# Fitting an antibody to the helical face of an ESAT-6-like protein

How does an antibody grip a surface that water already serves so well? Our target, an ESAT-6-like protein from Actinomycetota, presented a helical site rich in asparagine, serine and arginine, with only scattered methionine and alanine. Covering polar groups strips away their water, and a binder has to repay that cost.

The target sequence: MSMYGANPEQLARLGTTLKQQMETINSLMGTVTSVLGGTTWVGPARDQFEGDWNSTFRSALNRLSQAFEAAGQDCVLRSQDLQRVMGAR

The starting antibody Fv: VH: QVQLLESGGGLVQPGRSLRLSCAASGFTIDDYDMHWVRQPPGKGLEWVSGSFPDPGAKVYADSVKGRFTISRDSAKNSLHLQMNSLRVEDTALYYCAKESDGDDDDDYYNDAFDIWGQGTMVTVSS VL: AIRMTQSPSSLSASVGDRVTITCRASQSINGFLNWYQQKPGKAPNLLIYAESKLASGVPSRFSGSGSGTDFTLTISSLQPEDFATYYCQQGKKLTRTFGGGTKVEIK

The two are predicted to dock like this:
Amino acid sequence: MSMYGANPEQLARLGTTLKQQMETINSLMGTVTSVLGGTTWVGPARDQFEGDWNSTFRSALNRLSQAFEAAGQDCVLRSQDLQRVMGAR
Amino acid sequence: QVQLLESGGGLVQPGRSLRLSCAASGFTIDDYDMHWVRQPPGKGLEWVSGSFPDPGAKVYADSVKGRFTISRDSAKNSLHLQMNSLRVEDTALYYCAKESDGDDDDDYYNDAFDIWGQGTMVTVSS
Amino acid sequence: AIRMTQSPSSLSASVGDRVTITCRASQSINGFLNWYQQKPGKAPNLLIYAESKLASGVPSRFSGSGSGTDFTLTISSLQPEDFATYYCQQGKKLTRTFGGGTKVEIK
């Protein structure tokens, strides 16, 4: 019977999953940047999108990526601590 | 007038502890990501630690992890660095730095360190 | 941690020269790159954020460019006040890192 509020293996798996989603977000940012750079588009609407992308959208995505990295690492560290205390993992 | 002022540096022997303080004026420290950056004499800048109120993270360079602790004092509007088990390699000028709020008048997000203190010198030698 | 490699580590140049400093990240940083100038005995000053945006009060002779891992700081016509050490810094991860610095000296 576990004396703690989490299954260590499931918590580690959550941690690695969160880090994987971080990488998906990073890839998304790279993809949009590449497609925008490769698109022939001139005018005020393009300038507005580029501004929104660089000031708001990309930064919000990066903040989410950073949050997943932090939460993922916290999950991994808590799993390691639980395994050490339980002596079986 | 926005300002950061570091204090608490000094000469200490290896293995001892020091606590650095950084007093902020002209802004509320709790509203911003805050950092410690060090520079050994004659060498480059090395990021040491960051405090991020949202999402509530404290992060450290590998070289100081487990020995240094970053903290805030909201009542004094200050940032602190507790440095334990000091080593000769920790000898450096320690800067406090404020990250921009990201909302610049420009169209671009700004995560750079826009305000720096003058630094406080830590010398670790036997 | 993301490693930032600057080159050259130092260079000598004359007033009026075009100076180029490079910075390479060990992984893509999605344009979250900042440049700082530091003069002896002084704290660093922000020059460029978001890869290419000039900080307030920075002269237009400074420019930044780059791609996912490779970044360049250019000074189009070096002035006497530009003799300093320049650092790149990534803001992609919470664990920030600086490049090793590039000292620009008068020839």

The structures and effects described here are plausible predictions from a structural model, and none was verified by experiment. Residues are numbered sequentially along each chain, without an antibody numbering scheme.

At the start, the heavy chain met target Asn54, Ser55, Ser59 and Arg63, while the light chain met target Asn26, Met29, Arg58, Asn62, Gln66 and Glu69. A script chose the mutations, and each candidate was compared with the parent sequence, meaning the best design up to that point.

## Heavy-chain Tyr109Arg and light-chain Phe32Met

The first candidate replaced two aromatic residues. Heavy-chain Tyr109, in CDR-H3, rested on target Ser59 and shared a backbone hydrogen bond with target Asn54. Light-chain Phe32, in CDR-L1, lay against target Arg58 and Asn62.

In our computational screen, the pair was predicted to weaken binding greatly. No reliable bound structure emerged, so either ring, or both, may have mattered.

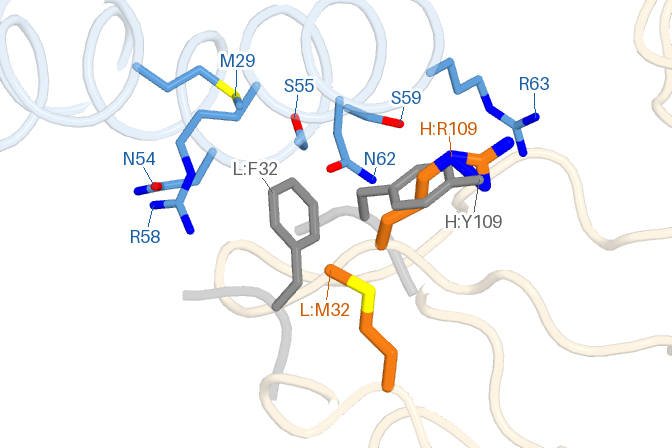
Heavy-chain Tyr109Arg and light-chain Phe32Met, with old side chains in gray, new ones in orange, and target residues including Asn54, Arg58, Ser59 and Asn62 in blue. Dashes in these pictures mark polar contacts in a single prediction; some don't hold up in repeat predictions, and the text doesn't count them.

## Heavy-chain Asp54Gln and light-chain Phe32His

Heavy-chain Asp54, in CDR-H2, only grazed target Arg63. Its mutation came with another replacement for light-chain Phe32, the ring over target Arg58 and Asn62.

This candidate was marked as probably a much worse binder, and its position on the target was uncertain. A smaller, more polar ring may have covered the site poorly, although the lost negative charge could also have contributed.

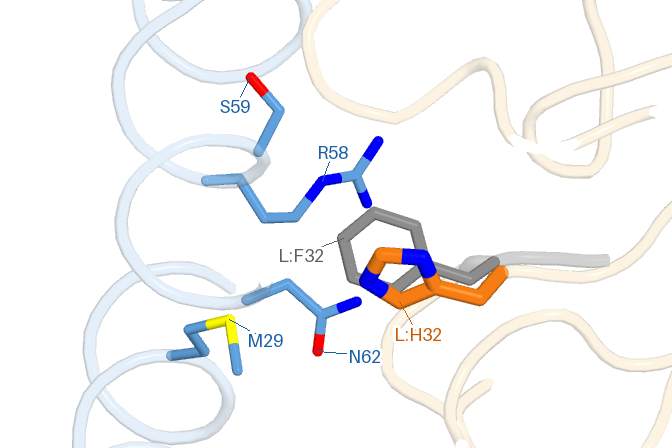
Light-chain Phe32His, overlaid on the parent's pose, beside target Met29, Arg58, Ser59 and Asn62.

## Heavy-chain Asp107Pro and light-chain Lys92Trp

Heavy-chain Asp107, in CDR-H3, hydrogen-bonded to target Ser55 through its backbone. Light-chain Lys92, in CDR-L3, bonded to target Asn26 and Asn62 with its side chain, and to target Asn62 and Gln66 with its backbone.

From what the model said, these mutations likely diminished binding severely. The complex was too uncertain to interpret. Proline removes a backbone hydrogen-bond donor and tryptophan could crowd a polar cluster, so both were plausible causes.

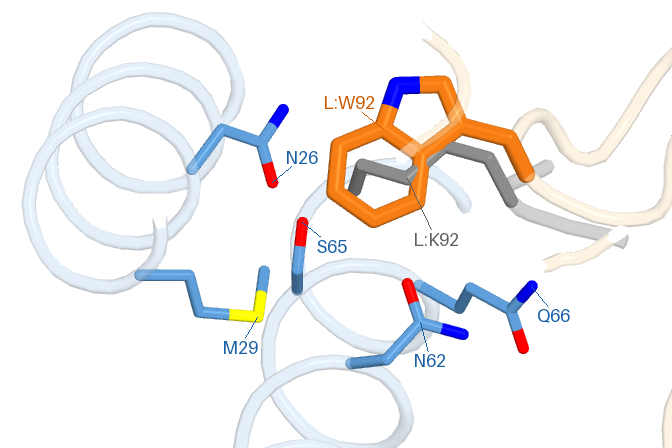
Light-chain Lys92Trp with target Asn26, Met29, Asn62, Ser65 and Gln66.

## Heavy-chain Tyr108Trp and light-chain Asn30Arg

Heavy-chain Tyr108, in CDR-H3, leaned on target Asn54 and hydrogen-bonded to it. Light-chain Asn30, in CDR-L1, touched target Met29, while its backbone bonded to target Arg58.

When both mutations entered the parent sequence, predicted binding declined sharply, and no dependable pose remained. The new arginine may have been repelled by target Arg58, or the tryptophan may have been too bulky.

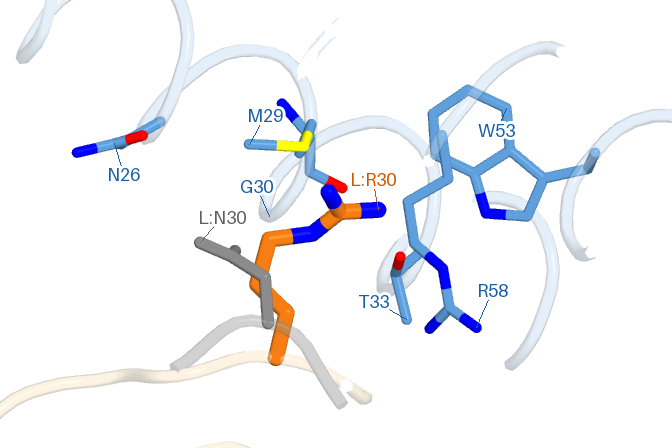
Light-chain Asn30Arg, overlaid on the parent's pose, near target Asn26, Met29, Trp53 and Arg58.

## Heavy-chain Tyr109Leu and light-chain Lys92Gln

This candidate revisited heavy-chain Tyr109, beside target Asn54 and Ser59, and light-chain Lys92, the partner of target Asn26, Asn62 and Gln66.

The screen predicted essentially unchanged binding, so the starting design remained the parent sequence. Leucine settled against target Arg58 and Ser59, and glutamine kept hydrogen bonds to the lysine's partners. Elsewhere, the heavy chain reached target Gln73 and Leu77, while some contacts with target Asn54, Ser55 and Arg58 disappeared. The gains and losses may have cancelled.

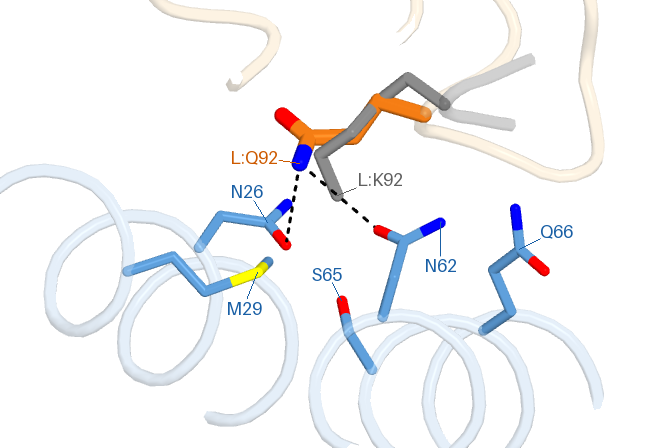
Light-chain Lys92Gln among target Asn26, Asn62, Ser65 and Gln66.

## Light-chain Phe32Leu

Here light-chain Phe32, which covered target Arg58 and Asn62, was mutated alone.

The verdict was probably a far worse binder, with no trustworthy placement on the target. Since leucine is also hydrophobic, greasiness alone seemed insufficient. A broad, flat ring can lie along arginine and amide groups in a way that a branched chain cannot, a reading consistent with the earlier methionine and histidine candidates.

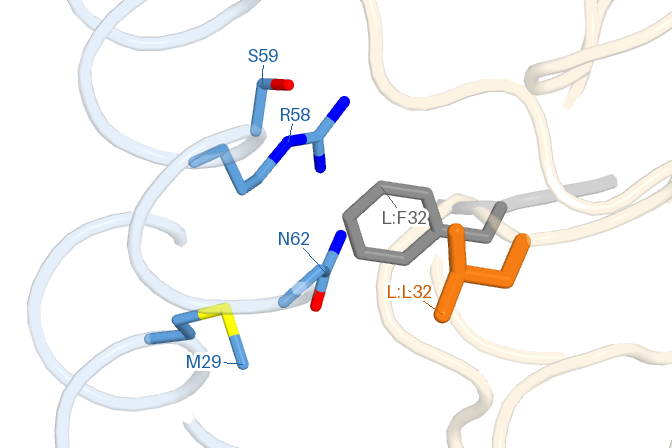
Light-chain Phe32Leu facing target Met29, Arg58, Ser59 and Asn62.

## Heavy-chain Asp111Tyr and light-chain Asn30Leu

Heavy-chain Asp111, in CDR-H3, had no lasting contact with the target. Light-chain Asn30 sat against target Met29, with its backbone bonded to target Arg58.

According to the model, the pair likely enhanced binding, and it was carried forward. Tyrosine hydrogen-bonded to the backbone of target Ser59 and Arg63 and lay against target Asn62, Arg63 and Gln66. Leucine preserved the asparagine's contacts and added packing against target Asn26.

Some CDR-H3 contacts with target Asn54 and Ser55 were lost. A new aromatic anchor and a nonpolar neighbor for methionine plausibly outweighed that loss, but neither mutation could claim the credit alone.

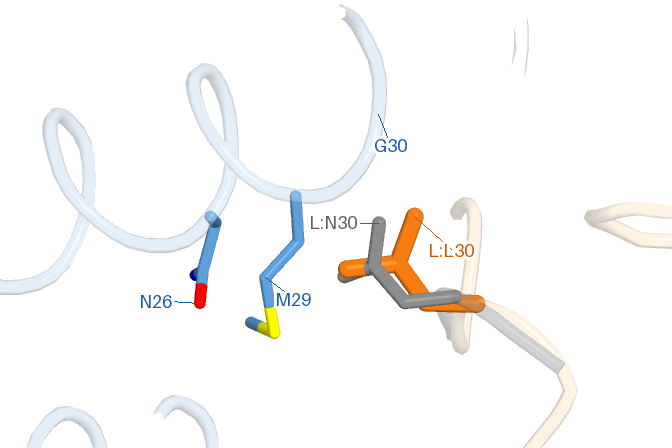
Light-chain Asn30Leu beside target Asn26, Met29 and Gly30.

## Light-chain Lys92Gln/Arg96Gln

Both mutations fell in CDR-L3. Light-chain Lys92 now bonded to target Ser65 as well as Asn26, Asn62 and Gln66, whereas light-chain Arg96 merely brushed target Gln66.

With these introduced into the new parent sequence, computed binding fell steeply, and the model found no convincing complex. Glutamine at light-chain position 92 had been tolerated before, which cast suspicion on the loss of the arginine. However, both the parent and the accompanying mutation had differed then.

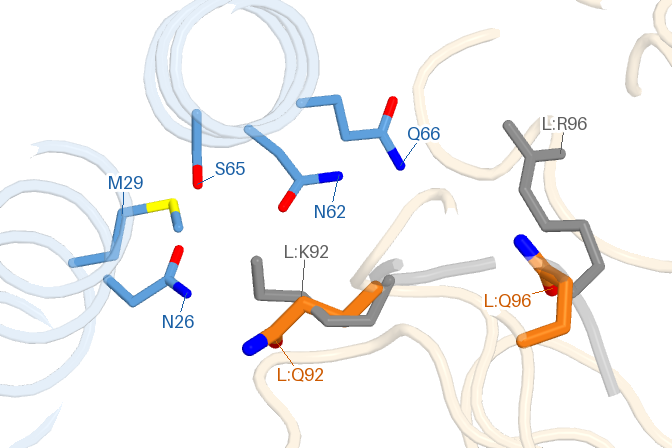
Light-chain Lys92Gln/Arg96Gln with target Asn26, Asn62, Ser65 and Gln66.

## Heavy-chain Tyr109His and light-chain Gly31Arg

In this parent, heavy-chain Tyr109 lay against target Arg63, and its backbone bonded to target Ser59. Light-chain Gly31, in CDR-L1, was just within reach of target Arg58.

Our screen predicted much weaker binding, without a clear bound arrangement. Placing one arginine beside another may have caused crowding or repulsion, though the histidine could not be excluded as a cause.

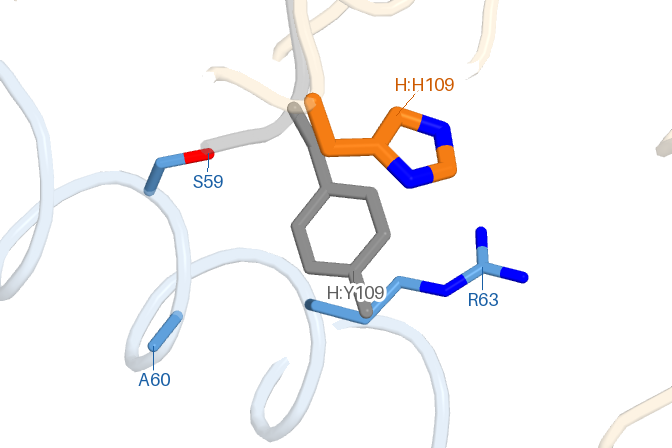
Heavy-chain Tyr109His near target Ser59, Ala60 and Arg63.

## Heavy-chain Pro55Ile

Heavy-chain Pro55, in CDR-H2, rested on target Ala67, one of the site's small nonpolar spots.

The isoleucine candidate was judged probably a better binder and became the parent sequence. It kept the alanine contact, and neighboring heavy-chain Asp54 gained a salt bridge to target Arg63. Removing proline's constraint may have let the loop bring those charges together. This apparently outweighed a lost contact between light-chain Leu94 and target Glu69, and the approach of positive light-chain Arg96 toward target Arg63.

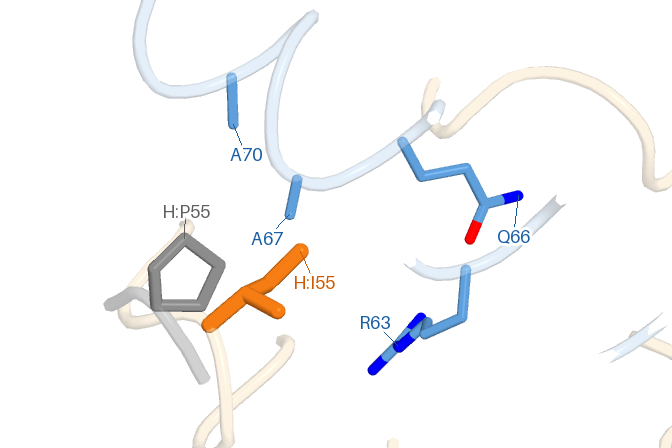
Heavy-chain Pro55Ile with target Arg63, Gln66, Ala67 and Ala70.

## Heavy-chain Ala57Val/Asn110Gln

Heavy-chain Ala57, in CDR-H2, skimmed target Ala70, and heavy-chain Asn110, in CDR-H3, had no regular partner on the target.

The model indicated that these mutations likely strengthened binding, and both were kept. Valine still only skimmed the alanine, and glutamine scarcely reached target Ser59, so direct contacts explained little. New packing appeared elsewhere: heavy-chain Ile55 on target Arg63, heavy-chain Tyr111 on target Ser59, and light-chain Lys93 on target Glu69. The benefit may have come from a subtle reseating of the loops.

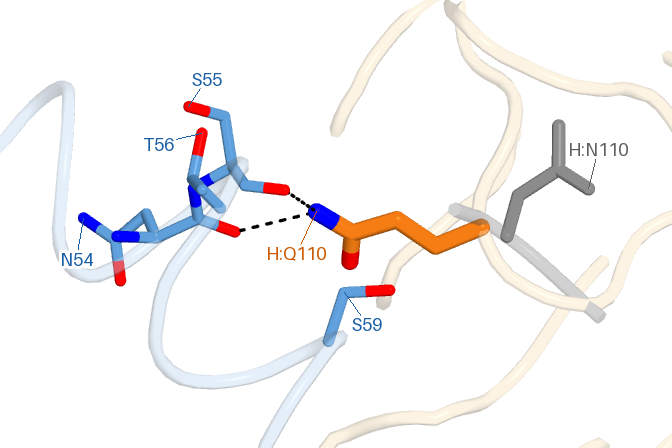
Heavy-chain Asn110Gln near target Asn54, Ser55, Thr56 and Ser59.

## Heavy-chain Phe52Tyr

Heavy-chain Phe52, in CDR-H2, made only glancing contact with target Arg63.

When tyrosine took its place, predicted binding held steady, and the mutation was not retained. The contact remained marginal, suggesting that the added hydroxyl found no useful partner.

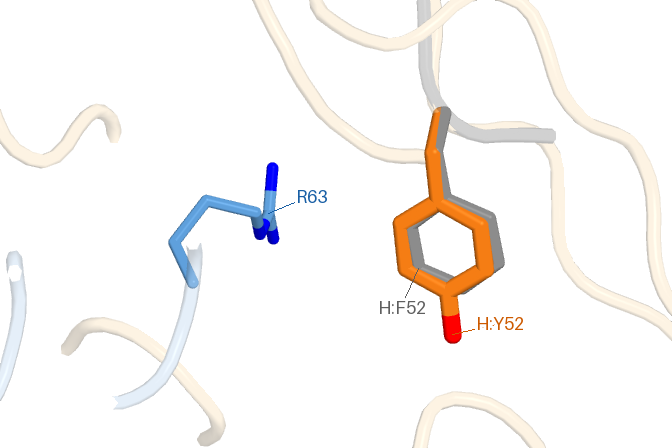
Heavy-chain Phe52Tyr beside target Arg63.

## Light-chain Lys92His

The side chain of light-chain Lys92 hydrogen-bonded to target Asn26, Asn62 and Ser65, and its backbone to target Asn62 and Gln66.

In the screen, histidine was predicted to leave binding about the same, so lysine stayed. Histidine kept the backbone bonds and the side-chain bond to target Asn62, but gave up those to target Asn26 and Ser65. Nearby, light-chain Phe32 gained packing on target Ser59, while light-chain Lys93 lost its packing on target Glu69. A polar partner for target Asn62 seemed to suffice here, even without lysine's charge.

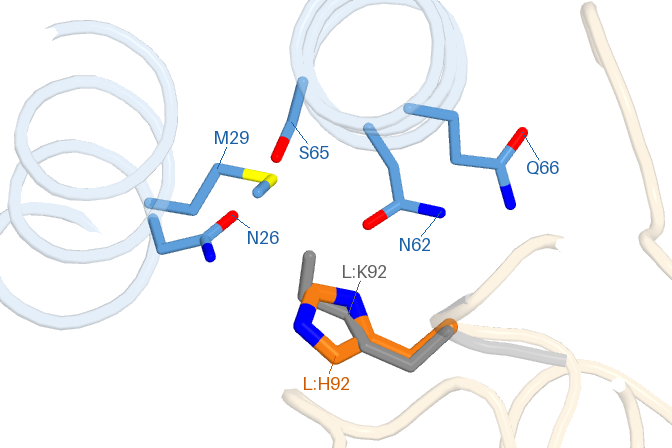
Light-chain Lys92His among target Asn26, Asn62, Ser65 and Gln66.

## Heavy-chain Ser100Asp and light-chain Lys92His

The same histidine replaced light-chain Lys92 beside target Asn62, now with a mutation at heavy-chain Ser100, a CDR-H3 residue lacking any persistent target contact.

This was rated as probably a neutral change and was set aside. Histidine bonded as before, and aspartate did not engage the target, so its charge presumably had little to offer.

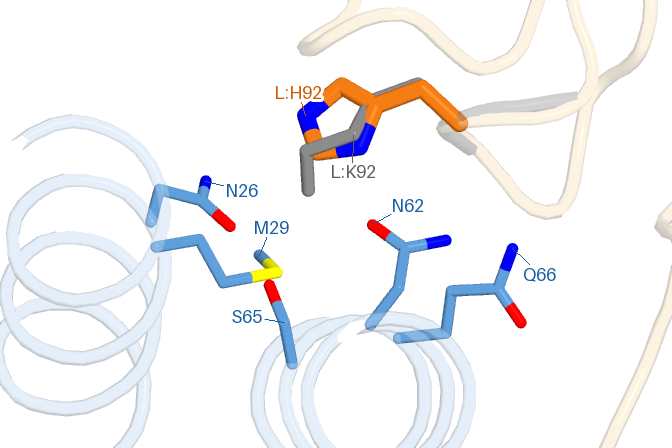
Light-chain Lys92His with target Asn26, Met29, Asn62 and Gln66.

## Light-chain Gly31Leu

Light-chain Gly31 lay at the edge of target Arg58, between the contacting light-chain residues Leu30 and Phe32.

From what the model said, leucine likely diminished binding, and glycine stayed. The new side chain did press against target Arg58, but light-chain Leu30 lost both its backbone bond to that arginine and its packing against target Asn26. Glycine's small size or flexibility probably let the loop sit close, which would also fit the earlier arginine candidate. An added contact can cost more than it brings.

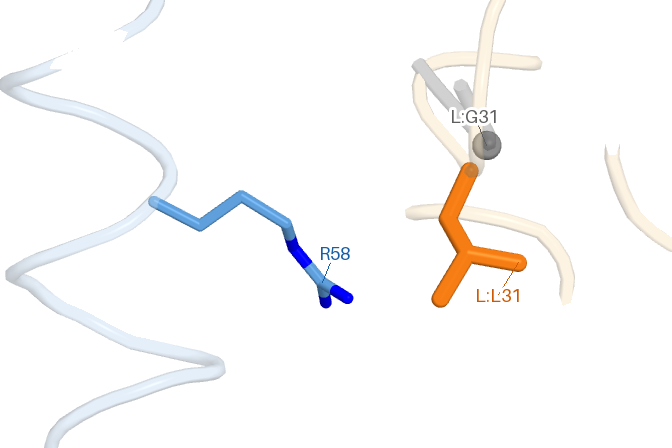
Light-chain Gly31Leu beside target Arg58.

## Heavy-chain Phe52Tyr and light-chain Lys92His

This candidate combined mutations at heavy-chain Phe52, on the fringe of target Arg63, and light-chain Lys92, in the polar cluster around target Asn62.

When both were introduced, modelled binding held level, and the parent sequence stood. Tyrosine remained peripheral and histidine kept its bonds to target Asn62 and Gln66, with no sign that the two cooperated.

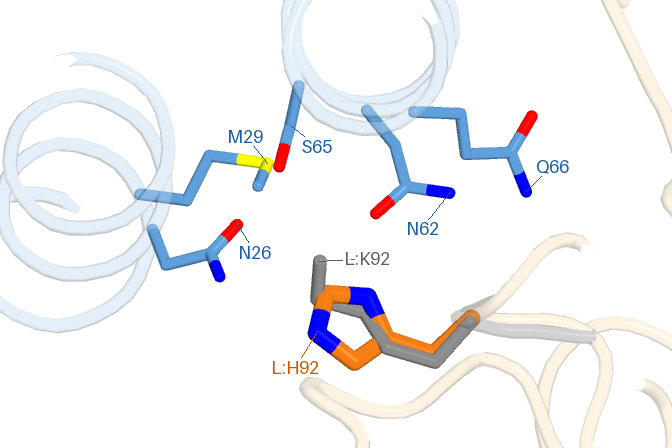
Light-chain Lys92His near target Met29, Asn62, Ser65 and Gln66.

## Light-chain Leu54Arg

Light-chain Leu54, in CDR-L2, had no consistent contact with the target.

Our screen predicted no real change in binding, and the mutation was dropped. Arginine found no partner on the target either, probably because it was too far away.

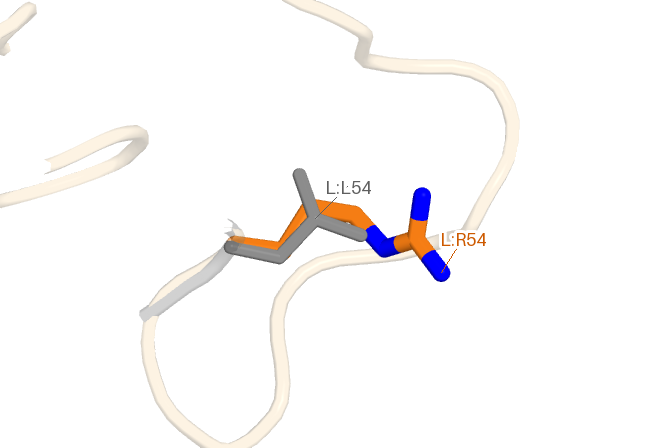
Light-chain Leu54Arg, with no target residue close enough to be drawn.

## Heavy-chain Phe52Tyr and light-chain Ser52Thr

Heavy-chain Phe52 lightly touched target Arg63, while light-chain Ser52, in CDR-L2, made no sustained contact.

The pair was assessed as probably neutral for binding and was not adopted. Neither replacement engaged the target any further, as might be expected of conservative changes at the margins.

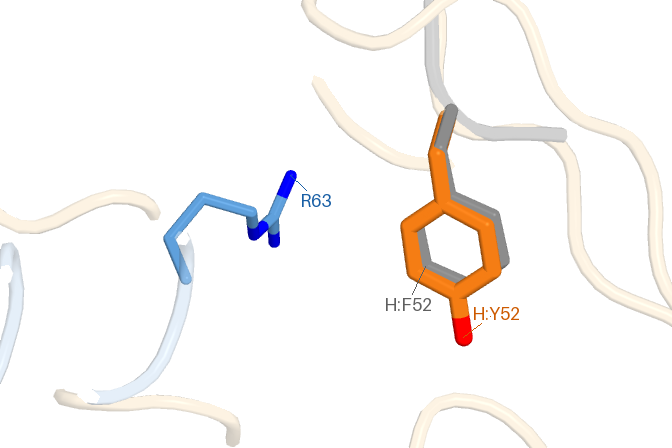
Heavy-chain Phe52Tyr shown with target Arg63.

## Heavy-chain Pro55Ile/Ala57Val/Asn110Gln/Asp111Tyr and light-chain Asn30Leu

The best design overall carried these five mutations. It was predicted to bind far better than the starting antibody, and its interface was modelled with confidence.

The final sequence: VH: QVQLLESGGGLVQPGRSLRLSCAASGFTIDDYDMHWVRQPPGKGLEWVSGSFPDIGVKVYADSVKGRFTISRDSAKNSLHLQMNSLRVEDTALYYCAKESDGDDDDDYYQYAFDIWGQGTMVTVSS VL: AIRMTQSPSSLSASVGDRVTITCRASQSILGFLNWYQQKPGKAPNLLIYAESKLASGVPSRFSGSGSGTDFTLTISSLQPEDFATYYCQQGKKLTRTFGGGTKVEIK

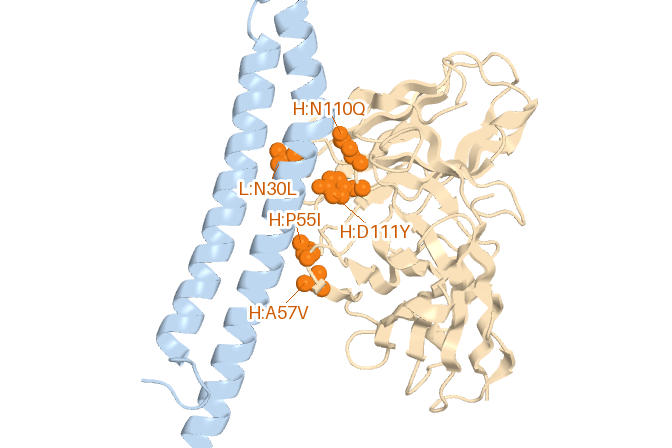
The whole final complex, with the target in pale blue, the binder in pale orange, and side chains that differ from the start as orange spheres.

## What this target wanted from a binder

On the light chain, the predictions favored phenylalanine at position 32, spread across target Met29, Arg58 and Asn62, next to glycine at 31 and leucine at 30. Light-chain position 92 suited a hydrogen-bonding partner for target Asn62, with lysine and histidine about equal. Around it, light-chain Gly91 and Leu94 held target Gln66, and light-chain Lys93 formed a salt bridge with target Glu69.

On the heavy chain, the predictions favored surrounding target Arg63. Heavy-chain Asp33 and Asp54 supplied negative charge, heavy-chain Ile55 supplied nonpolar packing that extended to target Ala67, and heavy-chain Tyr111 hydrogen-bonded to the helix backbone. That tyrosine was tested only together with light-chain Leu30, just as heavy-chain Val57 and Gln110 were tested only as a pair.

The predictions argued against replacing light-chain Phe32 or adding bulk at light-chain Gly31. Less certainly, because each came with a second mutation, they disfavored light-chain Asn30Arg, Lys92Trp and Arg96Gln. Adding charges away from the interface brought no predicted gain. Overall, the model preferred aromatic and nonpolar side chains laid against this polar face, with hydrogen bonds preserved and opposite charges within reach.